# Side-chain substitutions in a nanobody against a DUF4176 protein

The target is a DUF4176 domain-containing protein from Bacillota. Its binding site spans strands, helices and loops, and mixes acidic side chains with aromatic and aliphatic ones.

Target sequence: MIPLEMPSLLPLGSVVTLKEGSKRIMIIGRLQRDKQTGEWFDYAAVLWPEGLIRSDRVFLFNQEDIRLIHFIGLQDRYEFEFRSVLEEKWKELEQEDKQ

Starting nanobody: EVQLVESGGGVVQPGGSLRLSCAASGFELRYYQVYWYRQAAGIERELIASISKFGKIKYVDSVKGRFTISRDNSENTMYLQMNSLRAEDTGLYYCARRHLGVLLSPSTSPEENMFWGQGTLVTVSS

This is the structural model for those sequences.
Amino acid sequence: MIPLEMPSLLPLGSVVTLKEGSKRIMIIGRLQRDKQTGEWFDYAAVLWPEGLIRSDRVFLFNQEDIRLIHFIGLQDRYEFEFRSVLEEKWKELEQEDKQ
Amino acid sequence: EVQLVESGGGVVQPGGSLRLSCAASGFELRYYQVYWYRQAAGIERELIASISKFGKIKYVDSVKGRFTISRDNSENTMYLQMNSLRAEDTGLYYCARRHLGVLLSPSTSPEENMFWGQGTLVTVSS
């Protein structure tokens, strides 16, 4: 069995359009869990430019779902350091699924 | 276009077995969590099993030990092996994947934001 390879995740603040949608959305979270279903997603996003006007509206999606990248967010030293945390979490999720 | 097609339903006696298939097109199963639901006459669809993109499997208590979900990424197909079938398992069985890119509200149930197959009928009767 070939494990799912972790994608190179876009930084927070990136703005995209999805294959299954037409609106621009801005990434506000990475490696996020939908608590209702337990499903993990690569990203959480809100509408661009509206943001969190309604706190109950968040898009959850994966890298595969992205059709177009309109803007790539800030990538500084802190963002690069946080990528290591995301990589560690990804490995934990792979190990939990292999039990 | 995202499509899910279930097959393998039929009529079986109590204690019997069936294997359901869910063929996916328009997306690759390996990137998504996918679900099995069932619906008995006159009631709402019930989540019964799921498999995450990492391979983590969950079942509702009523089917644990009897049903086994699996996924073959090379065939882009998910399966549900159903053993020790009971009359209460009778219903229309659906596979599903979340609509991604749809706004999710805490007051909106997950079932309202799914791609659904057409369903395959399972009848357990003596």
């Amino acid at each position: 069995m070939i494990p799912l390879e972790m994608p190179s995740l876009l930084p927070l603040g990136s703005v995209v359009t999805l294959k299954e949608g037409s609106k621009r959305i801005m990434i506000i979270g990475r490696l996020q869990r939908d608590k209702q279903t337990g499903e993990w997603f690569d990203y959480a996003a809100v509408l661009w430019p509206e943001g969190l006007i309604r706190s109950d509206r968040v898009f959850l999606f994966n890298q595969e779902d992205i059709r177009l990248i309109h803007f790539i967010g800030l990538q500084d030293r802190y963002e690069f350091e946080f990528r290591s945390v995301l990589e560690e979490k990804w490995k934990e999720l792979e190990q939990e699924d292999k039990q | 276009e995202v499509q899910l097609v279930e097959s393998g339903g039929g009529v079986v006696q109590p204690g019997g077995s069936l294997r359901l298939s869910c063929a996916a097109s328009g997306f690759e199963l390996r990137y998504y969590q996918v679900y099995w639901y069932r619906q008995a006459a006159g009631i709402e669809r019930e989540l019964i099993a799921s498999i995450s993109k990492f391979g983590k499997i969950k079942y509702v208590d009523s089917v644990k030990g009897r049903f086994t979900i699996s996924r073959d990424n090379s065939e882009n197909t998910m399966y549900l092996q159903m053993n020790s079938l009971r009359a209460e398992d009778t219903g229309l069985y659906y596979c599903a994947r979340r609509h991604l890119g749809v706004l999710l509200s805490p007051s909106t149930s997950p079932e309202e934001n799914m791609f659904w197959g057409q369903g395959t009928l399972v009848t357990v009767s003596s």

All structures and outcomes here are computed; none has been measured. Numbering is sequential along each chain and follows no antibody scheme. Each nanobody mutant is compared with the parent sequence, the best design up to that point, which stays unchanged unless stated.

## Gln33Tyr/Phe54Ile

Gln33 in CDR1 contacts target Glu39, while Phe54 in CDR2 rests against target Trp40, Trp90, Leu93 and Glu94. Introducing Gln33Tyr/Phe54Ile is predicted to lower binding sharply. No reliable pose emerges. Isoleucine may fill the aromatic patch poorly, but this mutant cannot separate the two substitutions.

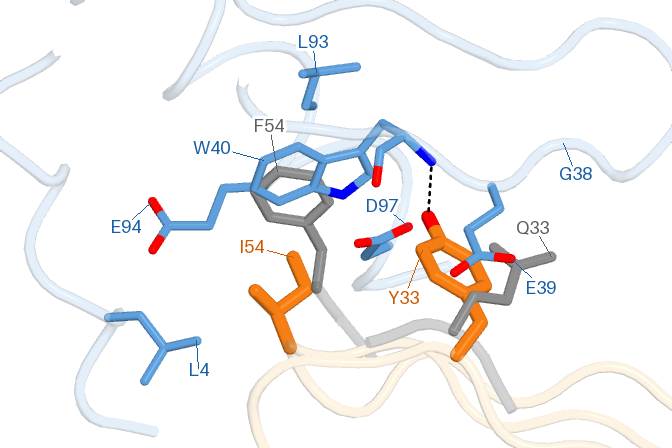
Phe54Ile and Gln33Tyr near target Glu39, Trp40 and Leu93, with old side chains gray, new ones orange and target residues blue. Throughout, dashed lines are the polar contacts of just the one model drawn; the description keeps to bonds found in a majority of the models.

## Phe54Asn/Lys58Asp

Phe54 lies against the target's tryptophans, whereas Lys58, also in CDR2, has no stable partner. Predicted binding under Phe54Asn/Lys58Asp is severely impaired. The nanobody cannot be placed with confidence, plausibly because a small amide cannot replace a hydrophobic ring; the charge reversal may also contribute.

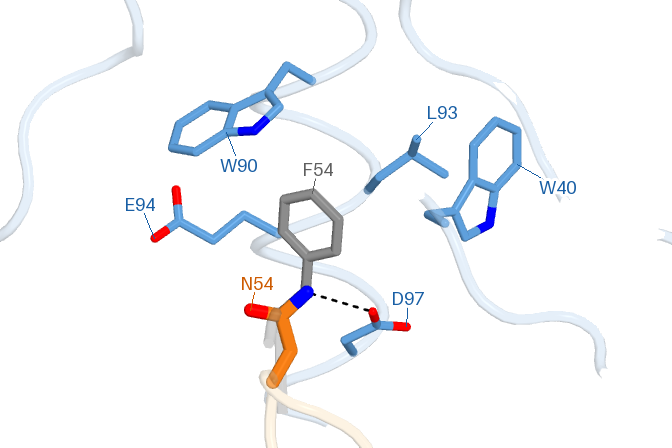
Phe54Asn beside target Trp40, Trp90 and Leu93.

## Lys53Leu

Lys53 in CDR2 forms a salt bridge with target Asp42, hydrogen-bonds to Asn62 and touches Leu4. The key point about Lys53Leu is that it greatly weakens the modelled interaction. The pose is uncertain, but leucine can supply neither polar bond, which probably explains the loss.

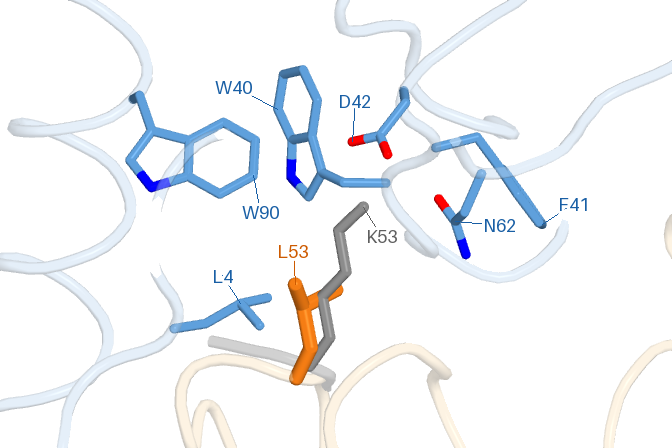
Lys53Leu, laid onto the parent's pose, near target Leu4, Asp42 and Asn62.

## Ser52Asn

Ser52 in CDR2 makes no consistent target contact. Introducing Ser52Asn is expected to leave binding essentially intact. Asparagine grazes target Trp40, while nanobody Arg97 and Phe115 lose their contacts with target Glu20, apparently at little cost.

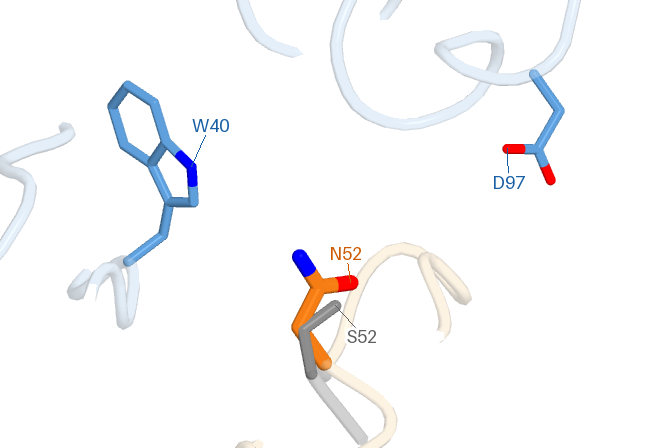
Ser52Asn with target Trp40 and Asp97.

## Tyr31Phe/Ser52His

Tyr31 in CDR1 lies against target Leu4 and Glu64 and makes a backbone hydrogen bond to Asn62; Ser52 is unengaged. Computed binding under Tyr31Phe/Ser52His is impaired. Without a dependable pose, either the missing hydroxyl or the bulkier histidine could be responsible.

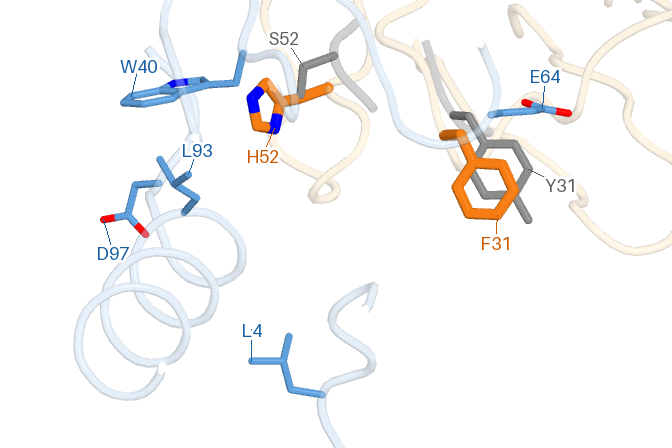
Tyr31Phe and Ser52His near target Leu4, Trp40 and Glu64.

## Arg30Tyr/Lys53Met

Arg30 in CDR1 only brushes target Leu4, while Lys53 bonds to target Asp42 and Asn62. Arg30Tyr/Lys53Met greatly weakens the predicted interaction, leaving no well-defined complex. Methionine approximates lysine's shape without its charge, so the result fits a need for the amine, although Tyr30 may share the blame.

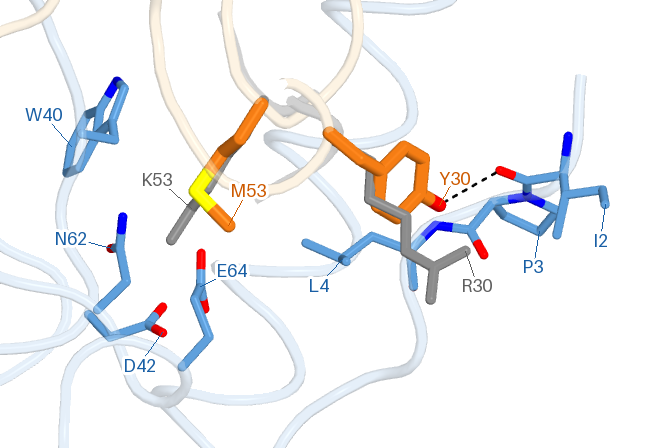
Lys53Met and Arg30Tyr with target Leu4, Asp42 and Asn62.

## Tyr32Glu/Leu100Gly

Tyr32 in CDR1 contacts target Glu64 and hydrogen-bonds to Asp65. Leu100 in CDR3 meets target Phe41, Phe61 and Asp65, with a backbone bond to Glu20. Introducing Tyr32Glu/Leu100Gly is predicted to lower binding steeply. The arrangement is unresolved, but glutamate would face two acids, and glycine may loosen CDR3.

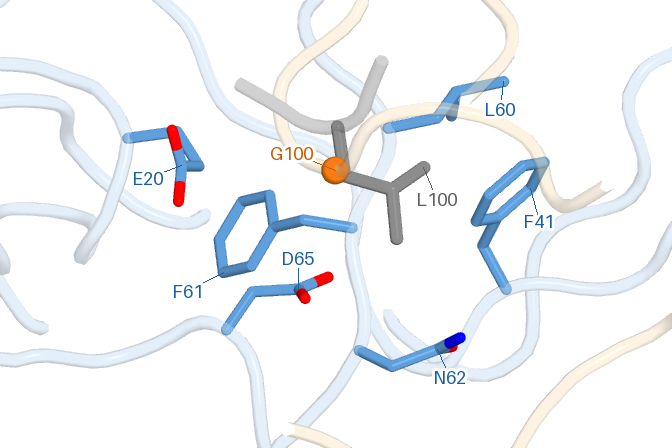
Leu100Gly among target Phe41, Phe61 and Asp65.

## Gln33Tyr/Gly101Leu

Gln33 contacts target Glu39, and Gly101 in CDR3 skims target Leu18, Phe59 and Leu60. Modelled binding under Gln33Tyr/Gly101Leu is preserved. Tyr33 lies against target Glu39 and Trp40, bonding to the latter's backbone, while Leu101 meets target Phe59. This tolerance points to Phe54Ile as the likelier cause of the earlier loss, unless Leu101 compensates here.

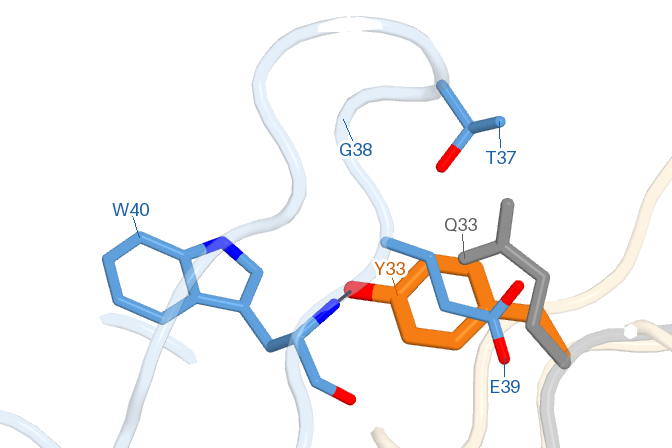
Gln33Tyr beside target Glu39 and Trp40.

## Arg97Tyr/Leu100Tyr

In CDR3, Arg97 forms a salt bridge with target Glu20, and Leu100 adjoins target Phe41 and Phe61. Arg97Tyr/Leu100Tyr weakens the computed interaction. No trustworthy pose results; lost charge at 97 and crowding at 100 are both plausible causes.

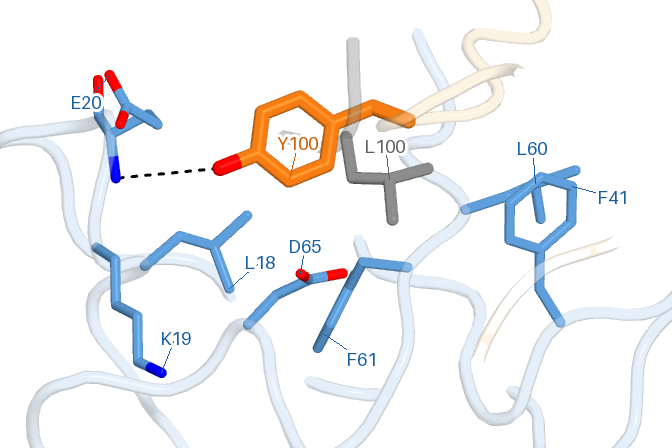
Leu100Tyr near target Glu20, Phe41 and Phe61.

## Arg98Asn/Leu100Ala

Arg98 in CDR3 pairs with target Asp34, while Leu100 touches target Phe41, Phe61 and Asp65. Introducing Arg98Asn/Leu100Ala is predicted to raise binding, and this mutant becomes the parent sequence. Asn98 now meets target Phe41, Ala100 stays against target Asp65, and nanobody Gln33 loses its backbone bond to target Glu39. Alanine may relieve crowding, though the contacts alone do not explain the gain.

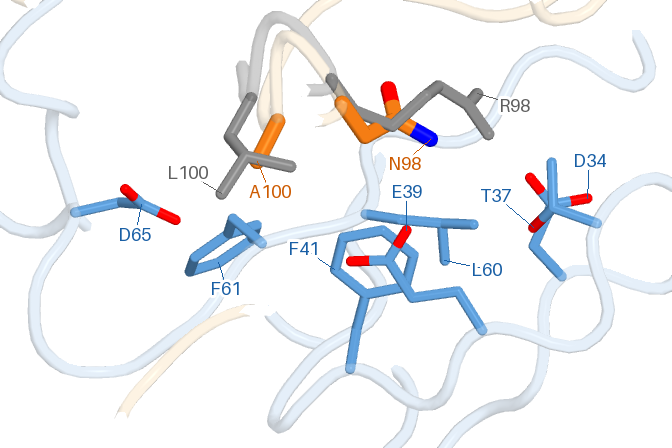
Leu100Ala and Arg98Asn with target Asp34, Phe41 and Asp65.

## Phe115Arg

Phe115 in CDR3 leans on target Glu20. Expected binding under Phe115Arg is preserved. Arginine forms a salt bridge with that glutamate, but the cost of shedding water may cancel the benefit.

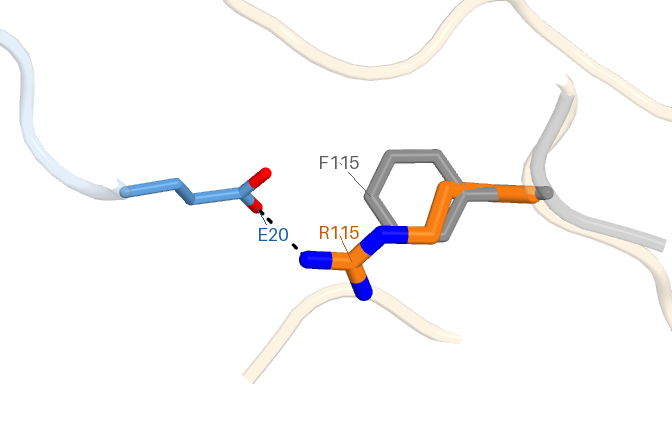
Phe115Arg beside target Glu20.

## Gly55Lys

Gly55 in CDR2 scarcely reaches target Lys98. Gly55Lys weakens the predicted interaction. The new lysine only grazes target Asp97 and forms no salt bridge, and the loop may need glycine's conformational freedom.

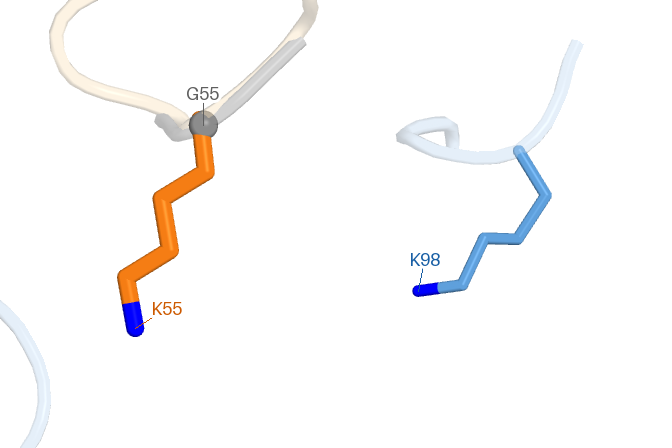
Gly55Lys near target Lys98.

## Glu28Thr/Asn98Arg

Glu28 in CDR1 has no stable contact, though it lies near target Glu64 in the starting design; Asn98 touches target Phe41. Introducing Glu28Thr/Asn98Arg is expected to raise binding, and both substitutions enter the parent sequence. Thr28 hydrogen-bonds to target Glu64 through backbone and side chain. The restored Arg98 pairs with target Asp34 while keeping the Phe41 contact. Both changes seem to suit an acidic surface, and neither can take sole credit.

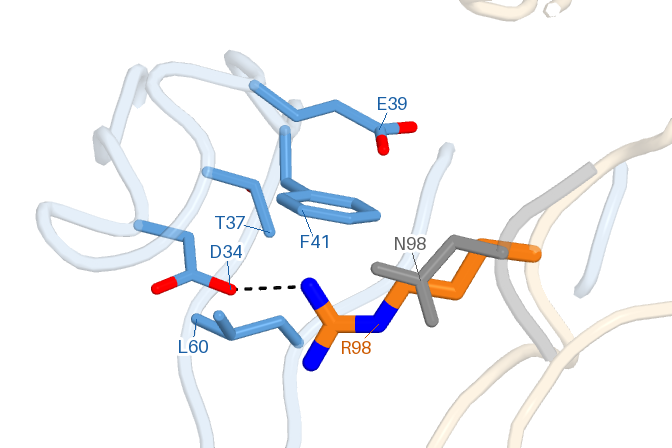
Asn98Arg among target Asp34, Glu39 and Phe41.

## Gly55His/Ala100Asn

Gly55 now brushes target Asp97, while Ala100 contacts target Asp65 and makes a backbone bond to Glu20. Predicted binding under Gly55His/Ala100Asn is impaired. His55 reaches target Met1 and Asn100 still meets target Asp65, but nanobody Arg97 and His99 lose their bonds to target Glu20. Added bulk at either position may shift the loops.

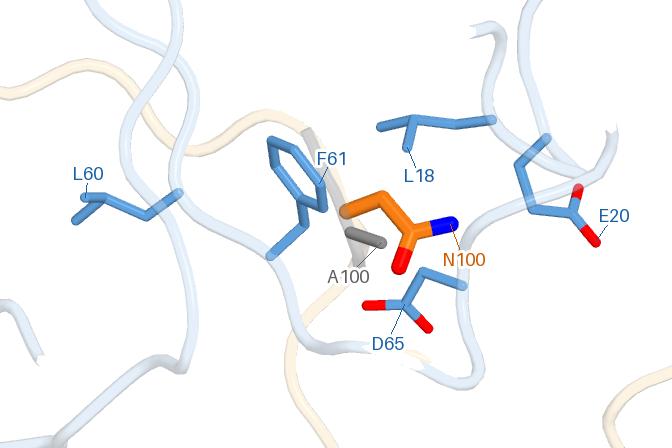
Ala100Asn with target Glu20, Phe61 and Asp65.

## Ala100Leu/Gly101Trp

Ala100 sits by target Glu20 and Asp65, and Gly101 bonds backbone to backbone with target Leu60. Ala100Leu/Gly101Trp greatly weakens the modelled interaction. Leu100 takes over that backbone bond, and Trp101 lies against target Arg57 and Phe59. However, nanobody Arg97 loses its salt bridges to target Glu20 and Asp65, and His99 its bond to Glu20, suggesting that the bulk disrupts a more valuable polar network.

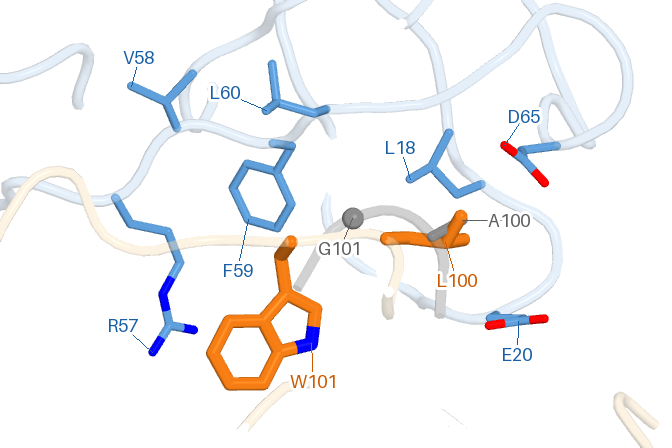
Ala100Leu and Gly101Trp near target Glu20, Arg57, Phe59 and Leu60.

## Phe27Tyr/Tyr35Phe

In CDR1, Phe27 hardly touches target Glu64, and Tyr35 hydrogen-bonds to target Glu39. Introducing Phe27Tyr/Tyr35Phe is predicted to lower binding sharply. Tyr27 remains marginal, Phe35 cannot form the bond, and nanobody Arg97 and His99 lose links to target Asp65 and Glu20, respectively. Either substitution might alter how the loops sit.

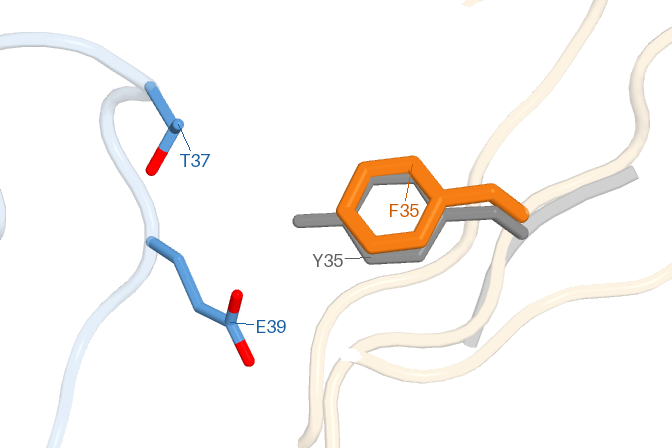
Tyr35Phe beside target Thr37 and Glu39.

## Arg30Gly

Arg30 makes only glancing contact with target Leu4 and Glu5. Computed binding under Arg30Gly is improved, and the substitution joins the parent sequence. Glycine itself contributes little contact, but nanobody Tyr31 gains a bond to the backbone of target Glu5, Lys53 meets target Trp40, and framework Asn73 reaches target Leu4. A smaller, more flexible residue probably lets its neighbours settle closer, although CDR3 loses contacts with target Gln36.

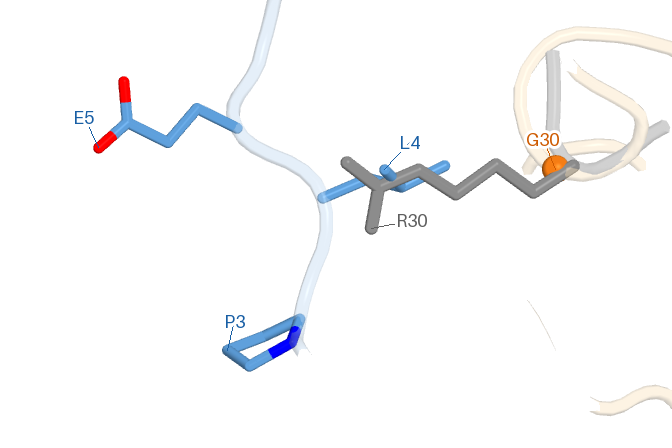
Arg30Gly near target Pro3, Leu4 and Glu5.

## Tyr35Asp

Tyr35 still hydrogen-bonds to target Glu39. Tyr35Asp leaves the predicted interaction much as it was, although aspartate finds no lasting partner. The bond therefore appears dispensable in this parent, and its loss alone is unlikely to explain Phe27Tyr/Tyr35Phe.

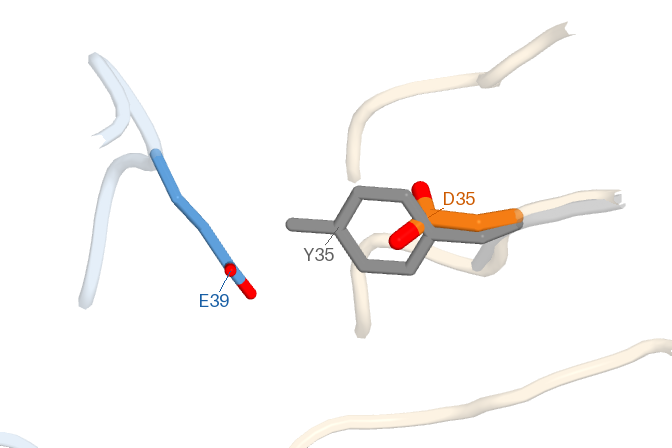
Tyr35Asp with target Glu39.

## Lys53Asn/Val102Phe

Lys53 engages target Trp40, Asp42 and Asn62, while Val102 in CDR3 skims target Phe59. Introducing Lys53Asn/Val102Phe is expected to lower binding severely. Asn53 bonds only to the backbone of target Trp40. Phe102 gains contacts with target Phe41 and Leu60, but nanobody Arg98 leaves Phe41 and Arg97 loses target Asp65. The missing lysine charge is a likely cause, perhaps compounded by rearrangement of CDR3.

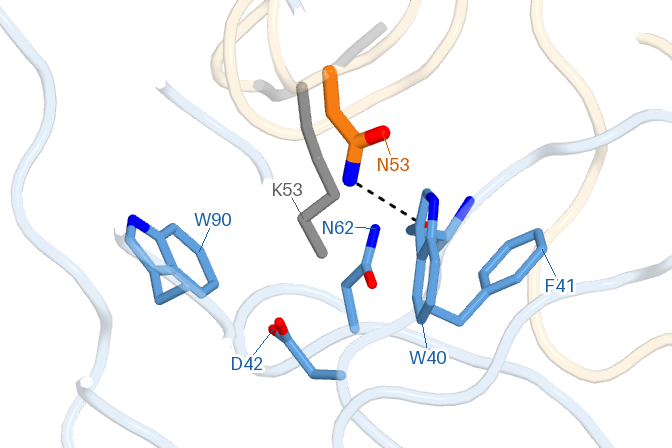
Lys53Asn among target Trp40, Asp42 and Asn62.

## Glu28Thr/Arg30Gly/Leu100Ala and the target's preferences

The best design carries Glu28Thr/Arg30Gly/Leu100Ala, with position 98 returned to arginine. Its interface is modelled with confidence, and its predicted binding is far better than that of the starting nanobody.

Final sequence: EVQLVESGGGVVQPGGSLRLSCAASGFTLGYYQVYWYRQAAGIERELIASISKFGKIKYVDSVKGRFTISRDNSENTMYLQMNSLRAEDTGLYYCARRHAGVLLSPSTSPEENMFWGQGTLVTVSS

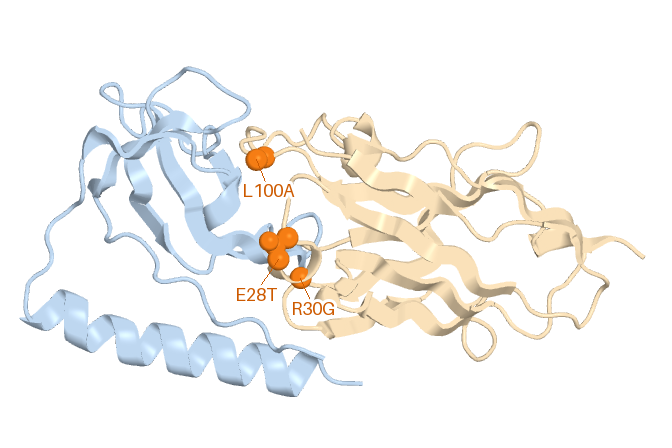
The final complex, with the target pale blue, the nanobody pale orange and side chains that differ from the start as orange spheres.

The predictions favor a binder that meets the target's acids with positive charges and hydrogen-bond donors. The clearest case is Lys53, paired with target Asp42: every mutant replacing it fares far worse. Arg97 bridges target Glu20 and Asp65, Arg98 bridges target Asp34 and Glu39, and Thr28, Tyr32 and His99 bond to target Glu64, Asp65 and Glu20, respectively. Aromatic Phe54 appears to suit the patch formed by target Trp40, Trp90 and Leu93, though the evidence comes from paired substitutions.

Around these contacts, the predictions favor small residues, namely glycine at 30 and 55 and alanine at 100, while positions 33, 35, 52 and 115 accept some change. They argue against acidic side chains facing target Glu64 and Asp65, and against bulk at 100 to 102 that gains hydrophobic contact at the expense of the CDR3 salt bridges.